# Antibody Fv design against a bacterial MoaD/ThiS family protein

Target, a MoaD/ThiS family protein: MRVTTKLFAVLRQGRSDIDALDLPEGATVGDIVTKLGIPGNEVTLIFVNGRRADRATRLADGDSVALFPPVGGG

Starting Fv, numbered sequentially along each chain: VH: QVQLQQSGAELVRPGTSVKVSCKASGYTFTYDMAQWIKQRPGQGLEWIGVIIPIIGDTDYNANFKGKATLTADKSSSIVYMQLSSLTSDDSAVYFCARLDLESDFLIDYWGQGTTLTVSS VL: DVVMTQTPLSLPVSLGDQASISCSSSQSLLLLGASAQRHWYLQKPGQSPKLLIYKVSNRFSGVPDRFSGSGSGTYFTLKISRVEAEDLGVYFCSQQFFDIFTFGGGTKLEIK

Structure prediction before any mutation:
């Protein structure tokens, strides 16, 4: 299956802002985080198709996944 | 009530810069996003860009890179758009709008608009 | 870049008429695009735009049921079953991809 990702703020460093990924059927958001080499503690907010999600959320073909970093103190 | 209040109308000369403000009240910016949209007289809507005030992240329509600069003062819940090197093509109404992450990334509130007139 | 083509540009009607407005995207929604979302906005005279229909067919809060949306692929349509005076204004379609928006050129709904 194919999904599209958008990385926000510091998560883009060393990576593409928007990317299309081919994933095995049954893959989760956590599999994206691993595939992109993002440390798990660096992703705080996750949206799948505009709705709040988590790393355990299963993906379907054509899904959009937005990944946000932790909110830095001030 | 959620409100977005924009700064007043501007009449400026070509080649100058202008800074438009948008103040949010009735909510505190978190990961909510501020959008900016241009509407020339009798024309459609043109997306300019977005800022996430809490982290300062921005994204721009390619047509506005180098023209528009988005900034925020998160302590006062104000976002700004600066337009540089003004020409008559920049004469328009400019809207700020809220992108609500909790409502499917929808634009659900719009400011009242700021009219910019670039005249020699 | 995505271009949204909206037709017609002007739609004169009599009150009580049906109205239909179409929008197409230059880019396949299935490529980007199963992820891209499609919306309709109404701008009444002297007002800011307001969300009317989101995700092709969902009416936003407070929108009368005489408004309906439909479509598939790159083509989508807004219909008004019986036009009322409060429906007059300019209608904009949009395509949204994450936090990025593209708008159509607008359709002015006006009394003939």
């Amino acid at each position: 299956m194919r999904v599209t990702t958008k990385l926000f703020a510091v998560l883009r460093q060393g990576r593409s802002d928007i990317d299309a990924l081919d994933l095995p059927e049954g893959a989760t958001v956590g599999d994206i985080v691993t595939k992109l080499g993002i440390p798990g503690n660096e992703v705080t907010l996750i949206f799948v198709n505009g709705r709040r999600a988590d790393r355990a959320t299963r993906l379907a073909d054509g899904d959009s996944v937005a990944l946000f970093p932790p909110v830095g103190g001030g | 009530q959620v409100q977005l209040q924009q700064s007043g109308a501007e009449l400026v000369r070509p080649g100058t810069s202008v800074k438009v403000s948008c103040k949010a009240s009735g909510y505190t910016f978190t990961y909510d996003m501020a959008q900016w949209i241009k509407q020339r007289p009798g024309q459609g809507l043109e997306w300019i860009g977005v800022i996430i005030p809490i982290i300062g992240d921005t994204d721009y329509n390619a047509n506005f890179k180098g023209k528009a600069t988005l900034t925020a003062d998160k302590s006062s819940s104000i976002v700004y758009m600066q337009l540089s090197s003004l020409t008559s093509d920049d004469s328009a109404v400019y809207f700020c709008a809220r992108l609500d992450l909790e409502s499917d990334f929808l634009i659900d509130y719009w400011g009242q608009g700021t009219t910019l007139t670039v005249s020699s | 870049d995505v271009v949204m083509t909206q037709t017609p540009l002007s739609l004169p009607v009599s009150l009580g008429d049906q109205a239909s407005i179409s929008c197409s995207s230059s880019q396949s929604l299935l490529l980007l695009g199963a992820s891209a979302q499609r919306h309709w906005y109404l701008q009444k005279p002297g007002q800011s735009p307001k969300l009317l229909i989101y995700k092709v067919s969902n009416r936003f809060s407070g929108v009368p049921d005489r408004f309906s949306g439909s479509g598939s692929g790159t083509y989508f349509t807004l219909k008004i079953s019986r036009v009322e005076a409060e429906d007059l204004g300019v209608y904009f379609c949009s395509q949204q991809f994450f936090d990025i928006f593209t708008f159509g050129g607008g359709t002015k709904l006006e009394i003939k």

All structures and outcomes here were computed, so they reflect predictions rather than measured affinities.

## Mutant 1

Heavy-chain D104→W / light-chain F98→E sent computed binding sharply down. D104 had only grazed the target, whereas F98 had lain across target strand residues T4–K6 and S64–A66. The mutant could not be placed reliably. Replacing that broad aromatic contact with a charge was the likelier cause, though neither change was tested alone.

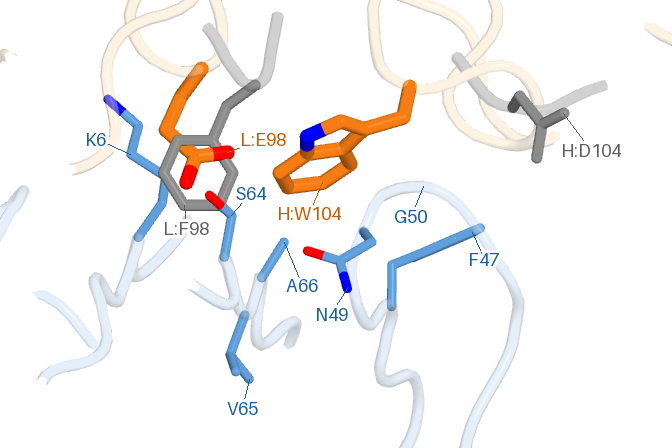
Light-chain F98→E / heavy-chain D104→W, with old side chains gray, new ones orange and target residues, including K6, G50 and S64, blue. Dashes in these pictures mark polar contacts in a single prediction; the text counts only contacts that most of the models share.

## Mutant 2

Heavy-chain L101→I left computed binding about level, and the starting design remained the reference. Isoleucine kept leucine's contact with target F47 and added F68, while heavy-chain M33 lost target F8 and F68. Gains and losses may have cancelled.

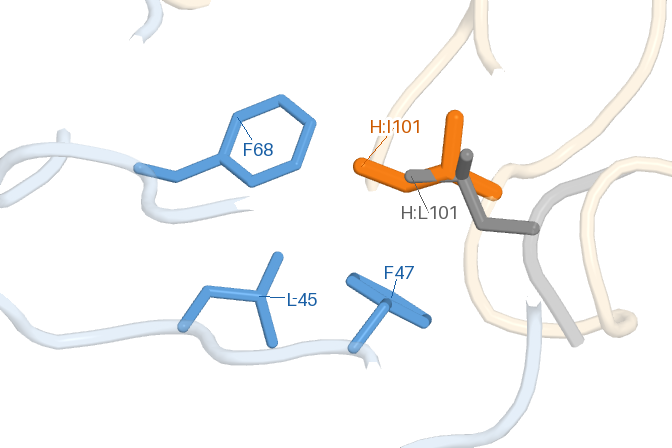
Heavy-chain L101→I beside target L45, F47 and F68.

## Mutant 3

Heavy-chain D57→K/D104→Y with light-chain S35→Y/F98→L underperformed badly in silico. No dependable binding mode emerged. D57 had formed a salt bridge with target R12, which lysine would be expected to repel. The changes also touched S35's backbone link to target G62 and removed the F98 ring, leaving several possible causes.

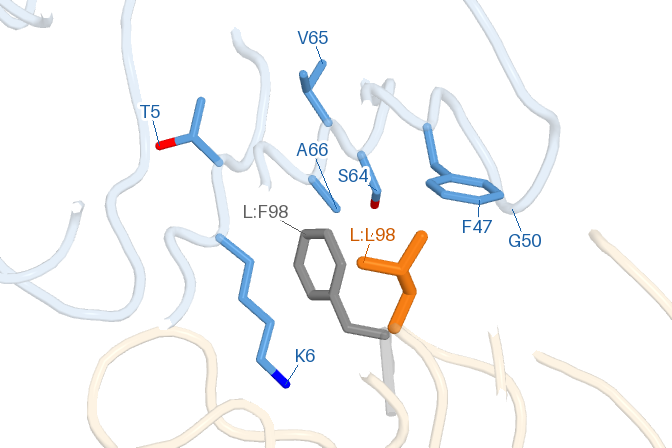
Light-chain F98→L near target T5, K6 and S64–A66.

## Mutant 4

With heavy-chain I52→F and light-chain S35→L/F97→G/F98→R, computed binding fell steeply. The mutant's position on the target was uncertain. In the reference, I52 had rested against target F8, and F97 against T4 and I18. Losing two adjacent light-chain rings plausibly stripped away packing, and arginine may have been unwelcome beside target K6.

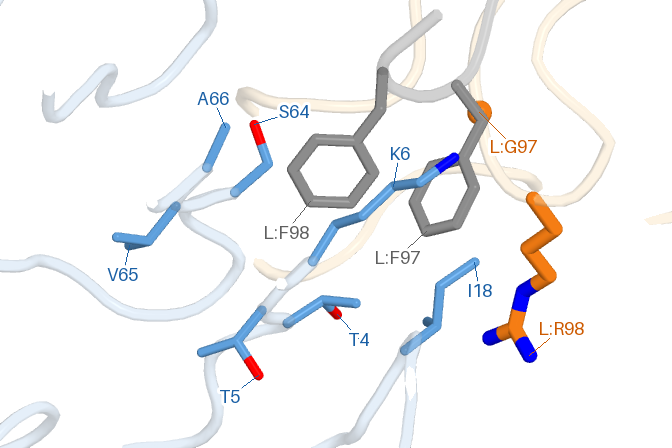
Light-chain F97→G/F98→R, overlaid on the reference pose, near target T4, K6 and I18.

## Mutant 5

Heavy-chain Y31→H made little difference in silico and was not kept. Tyrosine had contacted target L45, F68 and V71 and hydrogen-bonded to the backbone of P69 and V71. Histidine held no steady contact, suggesting that this seemingly well-connected position was dispensable.

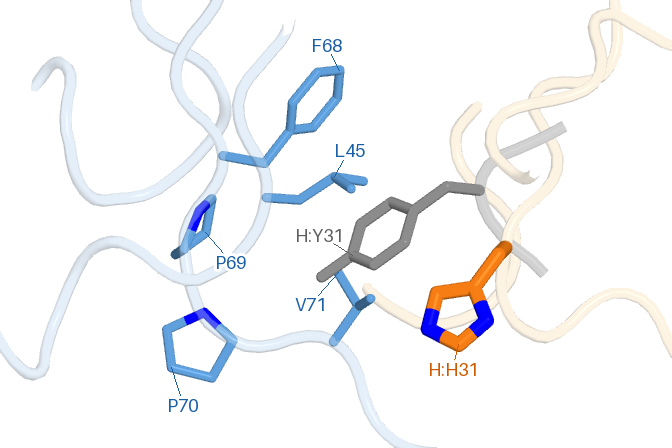
Heavy-chain Y31→H beside target L45, F68, P69 and V71.

## Mutant 6

Light-chain A34→Y/F98→Q lowered computed binding. Position 34 only brushed target G62 with either side chain. Glutamine hydrogen-bonded to target S64 and the V65 backbone, but retained only A66 from phenylalanine's broad packing. The polar bonds apparently could not replace a flat ring covering the strands, although F98→Q was not tested separately.

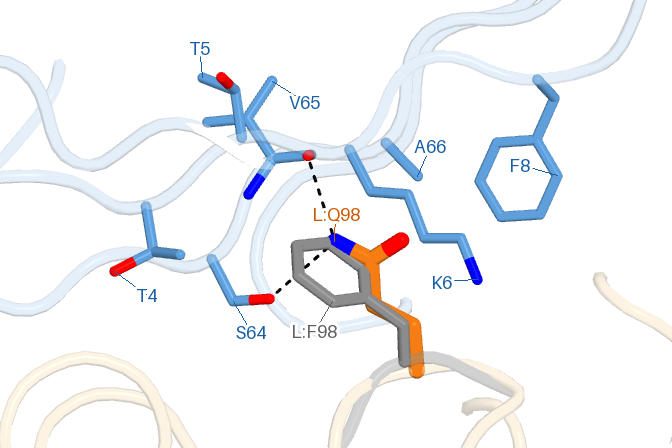
Light-chain F98→Q against target T4–K6 and S64–A66.

## Mutant 7

Heavy-chain Y31→M/D59→W underperformed the reference in silico. Methionine still touched target L45 and V71 but lacked tyrosine's hydrogen bonds. Tryptophan traded a salt bridge with target K6 for packing against K6, D17 and I18. Since position 31 had tolerated histidine, the lost charge pair was the stronger suspect.

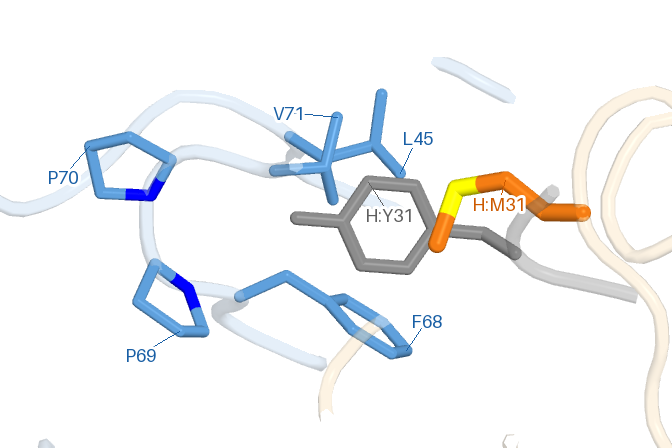
Heavy-chain Y31→M near target L45, F68 and V71.

## Mutant 8

Computed binding went down with heavy-chain F105→V and light-chain S35→G/F97→W/D99→Y. The Fv shifted on the target. Valine kept target F47 but lost G50, glycine lost the backbone bond to G62, and tryptophan met S64 instead of T4 and I18. Tyrosine gave up D99's salt bridge to target K6 and its contact with F8. With so much moving, no single change could be blamed.

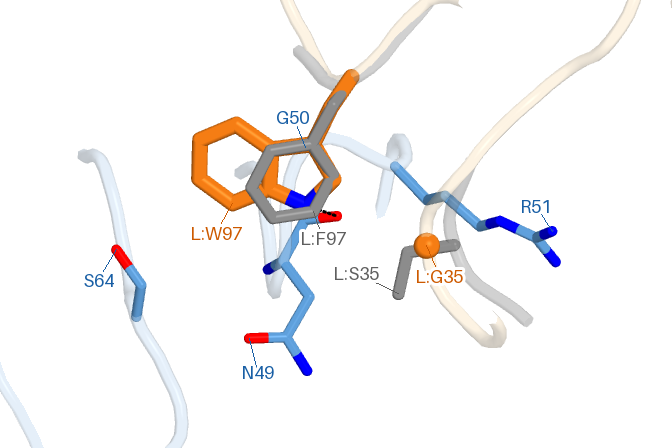
Light-chain S35→G/F97→W near target N49, G50 and S64, with the reference overlaid on the new pose.

## Mutant 9

Heavy-chain L101→T raised computed binding, and this mutant became the reference. Threonine touched target F47 just as leucine had, while light-chain K55 gained a hydrogen bond to the target G50 backbone. Isoleucine had been neutral here, so threonine's smaller size or polarity, more than its branching, may have let the surrounding loops settle.

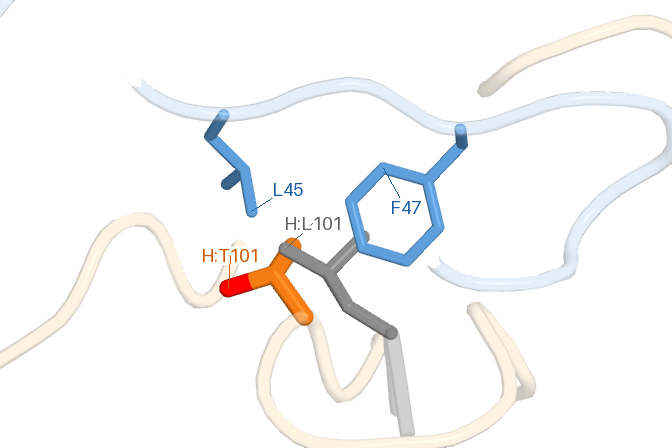
Heavy-chain L101→T beside target L45 and F47.

## Mutant 10

Heavy-chain I55→Y/S103→G outperformed the reference in silico, and both changes were carried forward. Isoleucine had reached only target A9; tyrosine added F68 and P69 and hydrogen-bonded to the P69 backbone. Meanwhile, heavy-chain Y31 lost its F68 contact and its bonds to the target backbone. Position 103 stayed marginal. Tyrosine's longer reach may have helped, but so might glycine's flexibility.

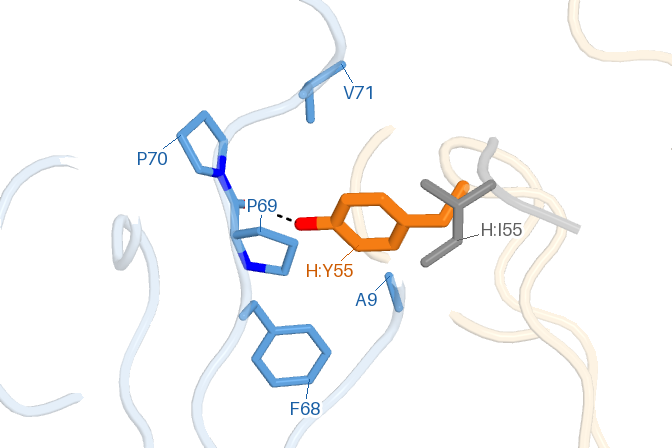
Heavy-chain I55→Y near target A9, F68 and P69.

## Mutant 11

Computed binding held steady with heavy-chain I54→V, so the reference stood. Both side chains rested on target V71, suggesting that isoleucine's extra carbon added little to this hydrophobic contact.

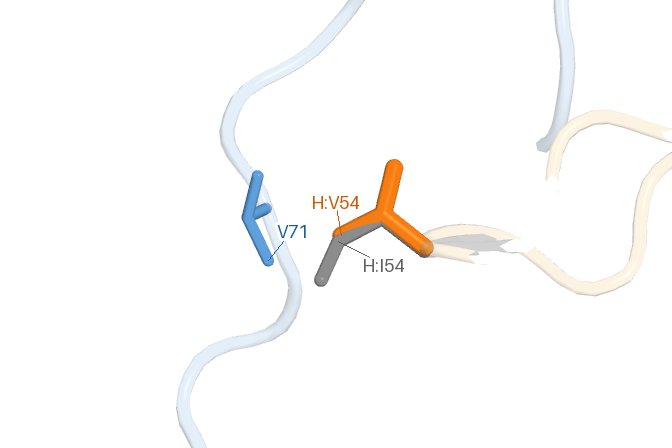
Heavy-chain I54→V beside target V71.

## Mutant 12

Heavy-chain Y55→W/F105→P with light-chain F98→N/D99→E drove computed binding far down. The complex could not be modelled with confidence. Glutamate preserved the charge facing target K6, but asparagine removed the ring covering the strands, and proline may have distorted the loop at target F47 and G50. Their effects could not be separated from that of the bulkier residue at 55.

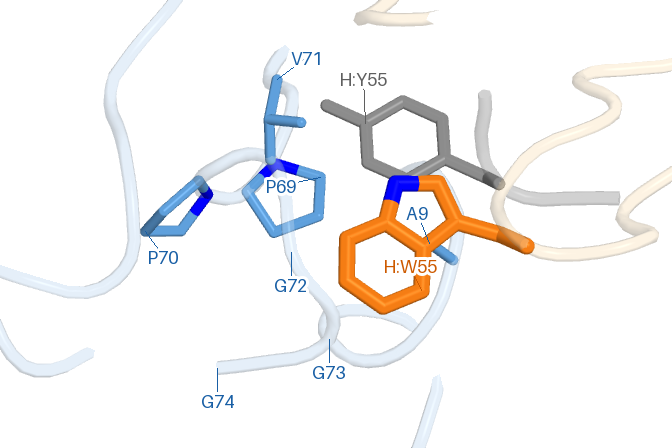
Heavy-chain Y55→W near target A9 and P69–G74.

## Mutant 13

Heavy-chain Y55→L roughly matched the reference in silico and was not adopted. Leucine kept target A9 and P69, exchanged F68 for V71 and lost the hydrogen bond. Heavy-chain Y31 recovered both the F68 contact and the bond to the P69 backbone, so positions 31 and 55 seemed able to cover for each other.

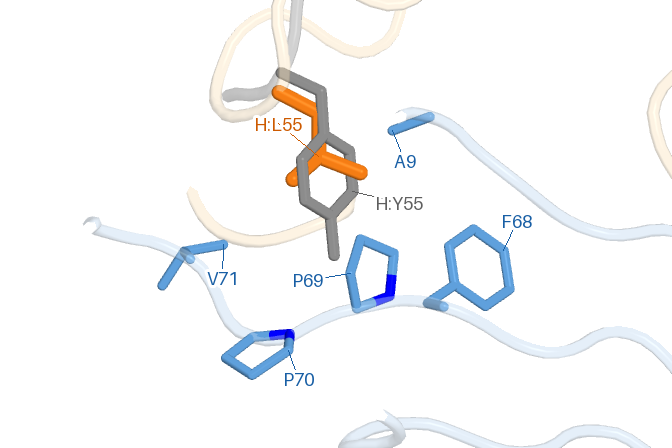
Heavy-chain Y55→L beside target A9, P69 and V71.

## Mutant 14

After heavy-chain D57→Y, computed binding was essentially unchanged, and aspartate stayed. It had paired with target R12 and bonded to the A9 backbone. Tyrosine instead hydrogen-bonded to target K6 and leaned on F8 and R12, apparently a fair exchange for the salt bridge.

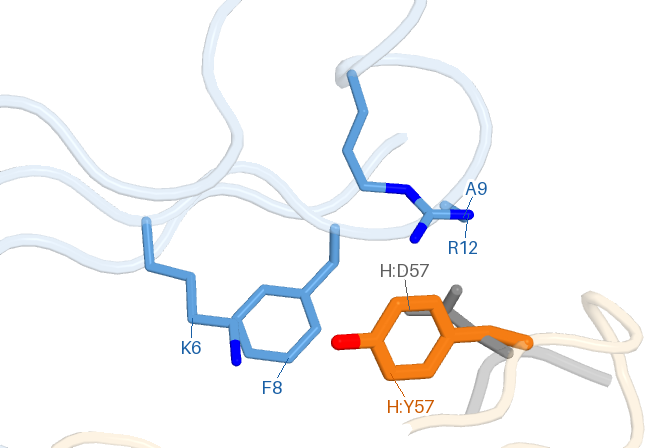
Heavy-chain D57→Y among target K6, F8, A9 and R12.

## Mutant 15

Heavy-chain I54→V/D100→N/F105→M with light-chain Q37→L took computed binding up, and all four changes entered the reference. Methionine kept phenylalanine's contacts with target F47 and G50, added F68 and gained a backbone-to-backbone hydrogen bond with G50. Its flexible side chain may have fitted this aromatic patch more easily. Leucine packed against target N49, which glutamine had only skimmed.

Position 100 made no lasting contact before or after, and I54→V had been neutral alone. Elsewhere, the heavy-chain T101 backbone bonded to target R52, and light-chain K55 no longer sat near the like-charged target R51. The gain could not be assigned to one change.

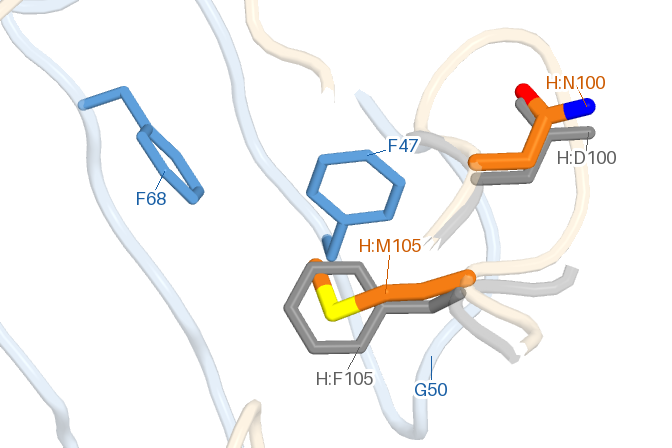
Heavy-chain D100→N/F105→M with target F47, G50 and F68.

## Mutant 16

Heavy-chain M105→P underperformed by a wide margin in silico. Proline still touched target F47 and G50 but lost F68 and the backbone bond to G50, and heavy-chain T101 lost its bond to target R52. Proline has no amide hydrogen to donate and restricts the backbone. Because phenylalanine had also managed without the G50 bond, a distorted loop probably contributed to the drop.

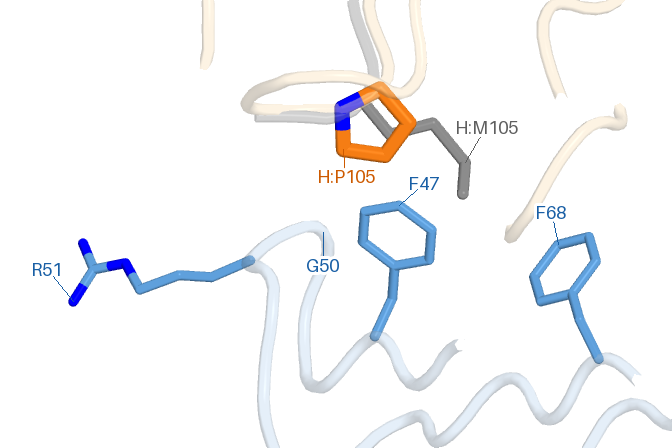
Heavy-chain M105→P near target F47, G50, R51 and F68.

## Final design and what the predictions favor

Mutant 15 was the best design and far outperformed the start in silico. It carried heavy-chain I54→V/I55→Y/D100→N/L101→T/S103→G/F105→M and light-chain Q37→L.

Final Fv: VH: QVQLQQSGAELVRPGTSVKVSCKASGYTFTYDMAQWIKQRPGQGLEWIGVIIPVYGDTDYNANFKGKATLTADKSSSIVYMQLSSLTSDDSAVYFCARLNTEGDMLIDYWGQGTTLTVSS VL: DVVMTQTPLSLPVSLGDQASISCSSSQSLLLLGASALRHWYLQKPGQSPKLLIYKVSNRFSGVPDRFSGSGSGTYFTLKISRVEAEDLGVYFCSQQFFDIFTFGGGTKLEIK

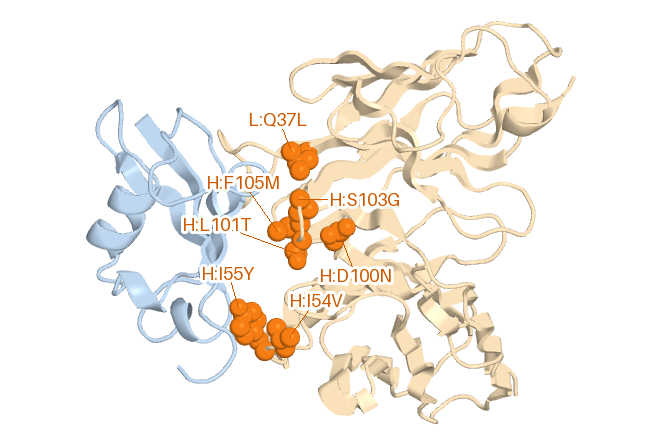
The final complex, with the target pale blue, the Fv pale orange and side chains that differ from the start as orange spheres.

The predictions favored an aromatic ring at light-chain 98, spread over target T4–K6 and S64–A66. Every mutant that replaced this phenylalanine underperformed, though each carried other changes too. Beside it, they favored acidic residues at heavy-chain 59 and light-chain 99 to pair with target K6, again on evidence from combined changes.

Around target F47, G50 and F68, the preferred arrangement was a small threonine at heavy-chain 101 and a flexible, hydrophobic methionine at 105, with light-chain L37 against target N49. Heavy-chain M33 and I52 covered target F8 in the final model. Other sites were more forgiving: heavy-chain 55 accepted tyrosine or leucine, 54 isoleucine or valine, 57 aspartate or tyrosine, and 31 tyrosine or histidine.

The predictions argued most directly against proline at heavy-chain 105. More tentatively, they argued against losing the light-chain F98 ring, removing the acids around target K6, or placing positive charges opposite target K6 and R12.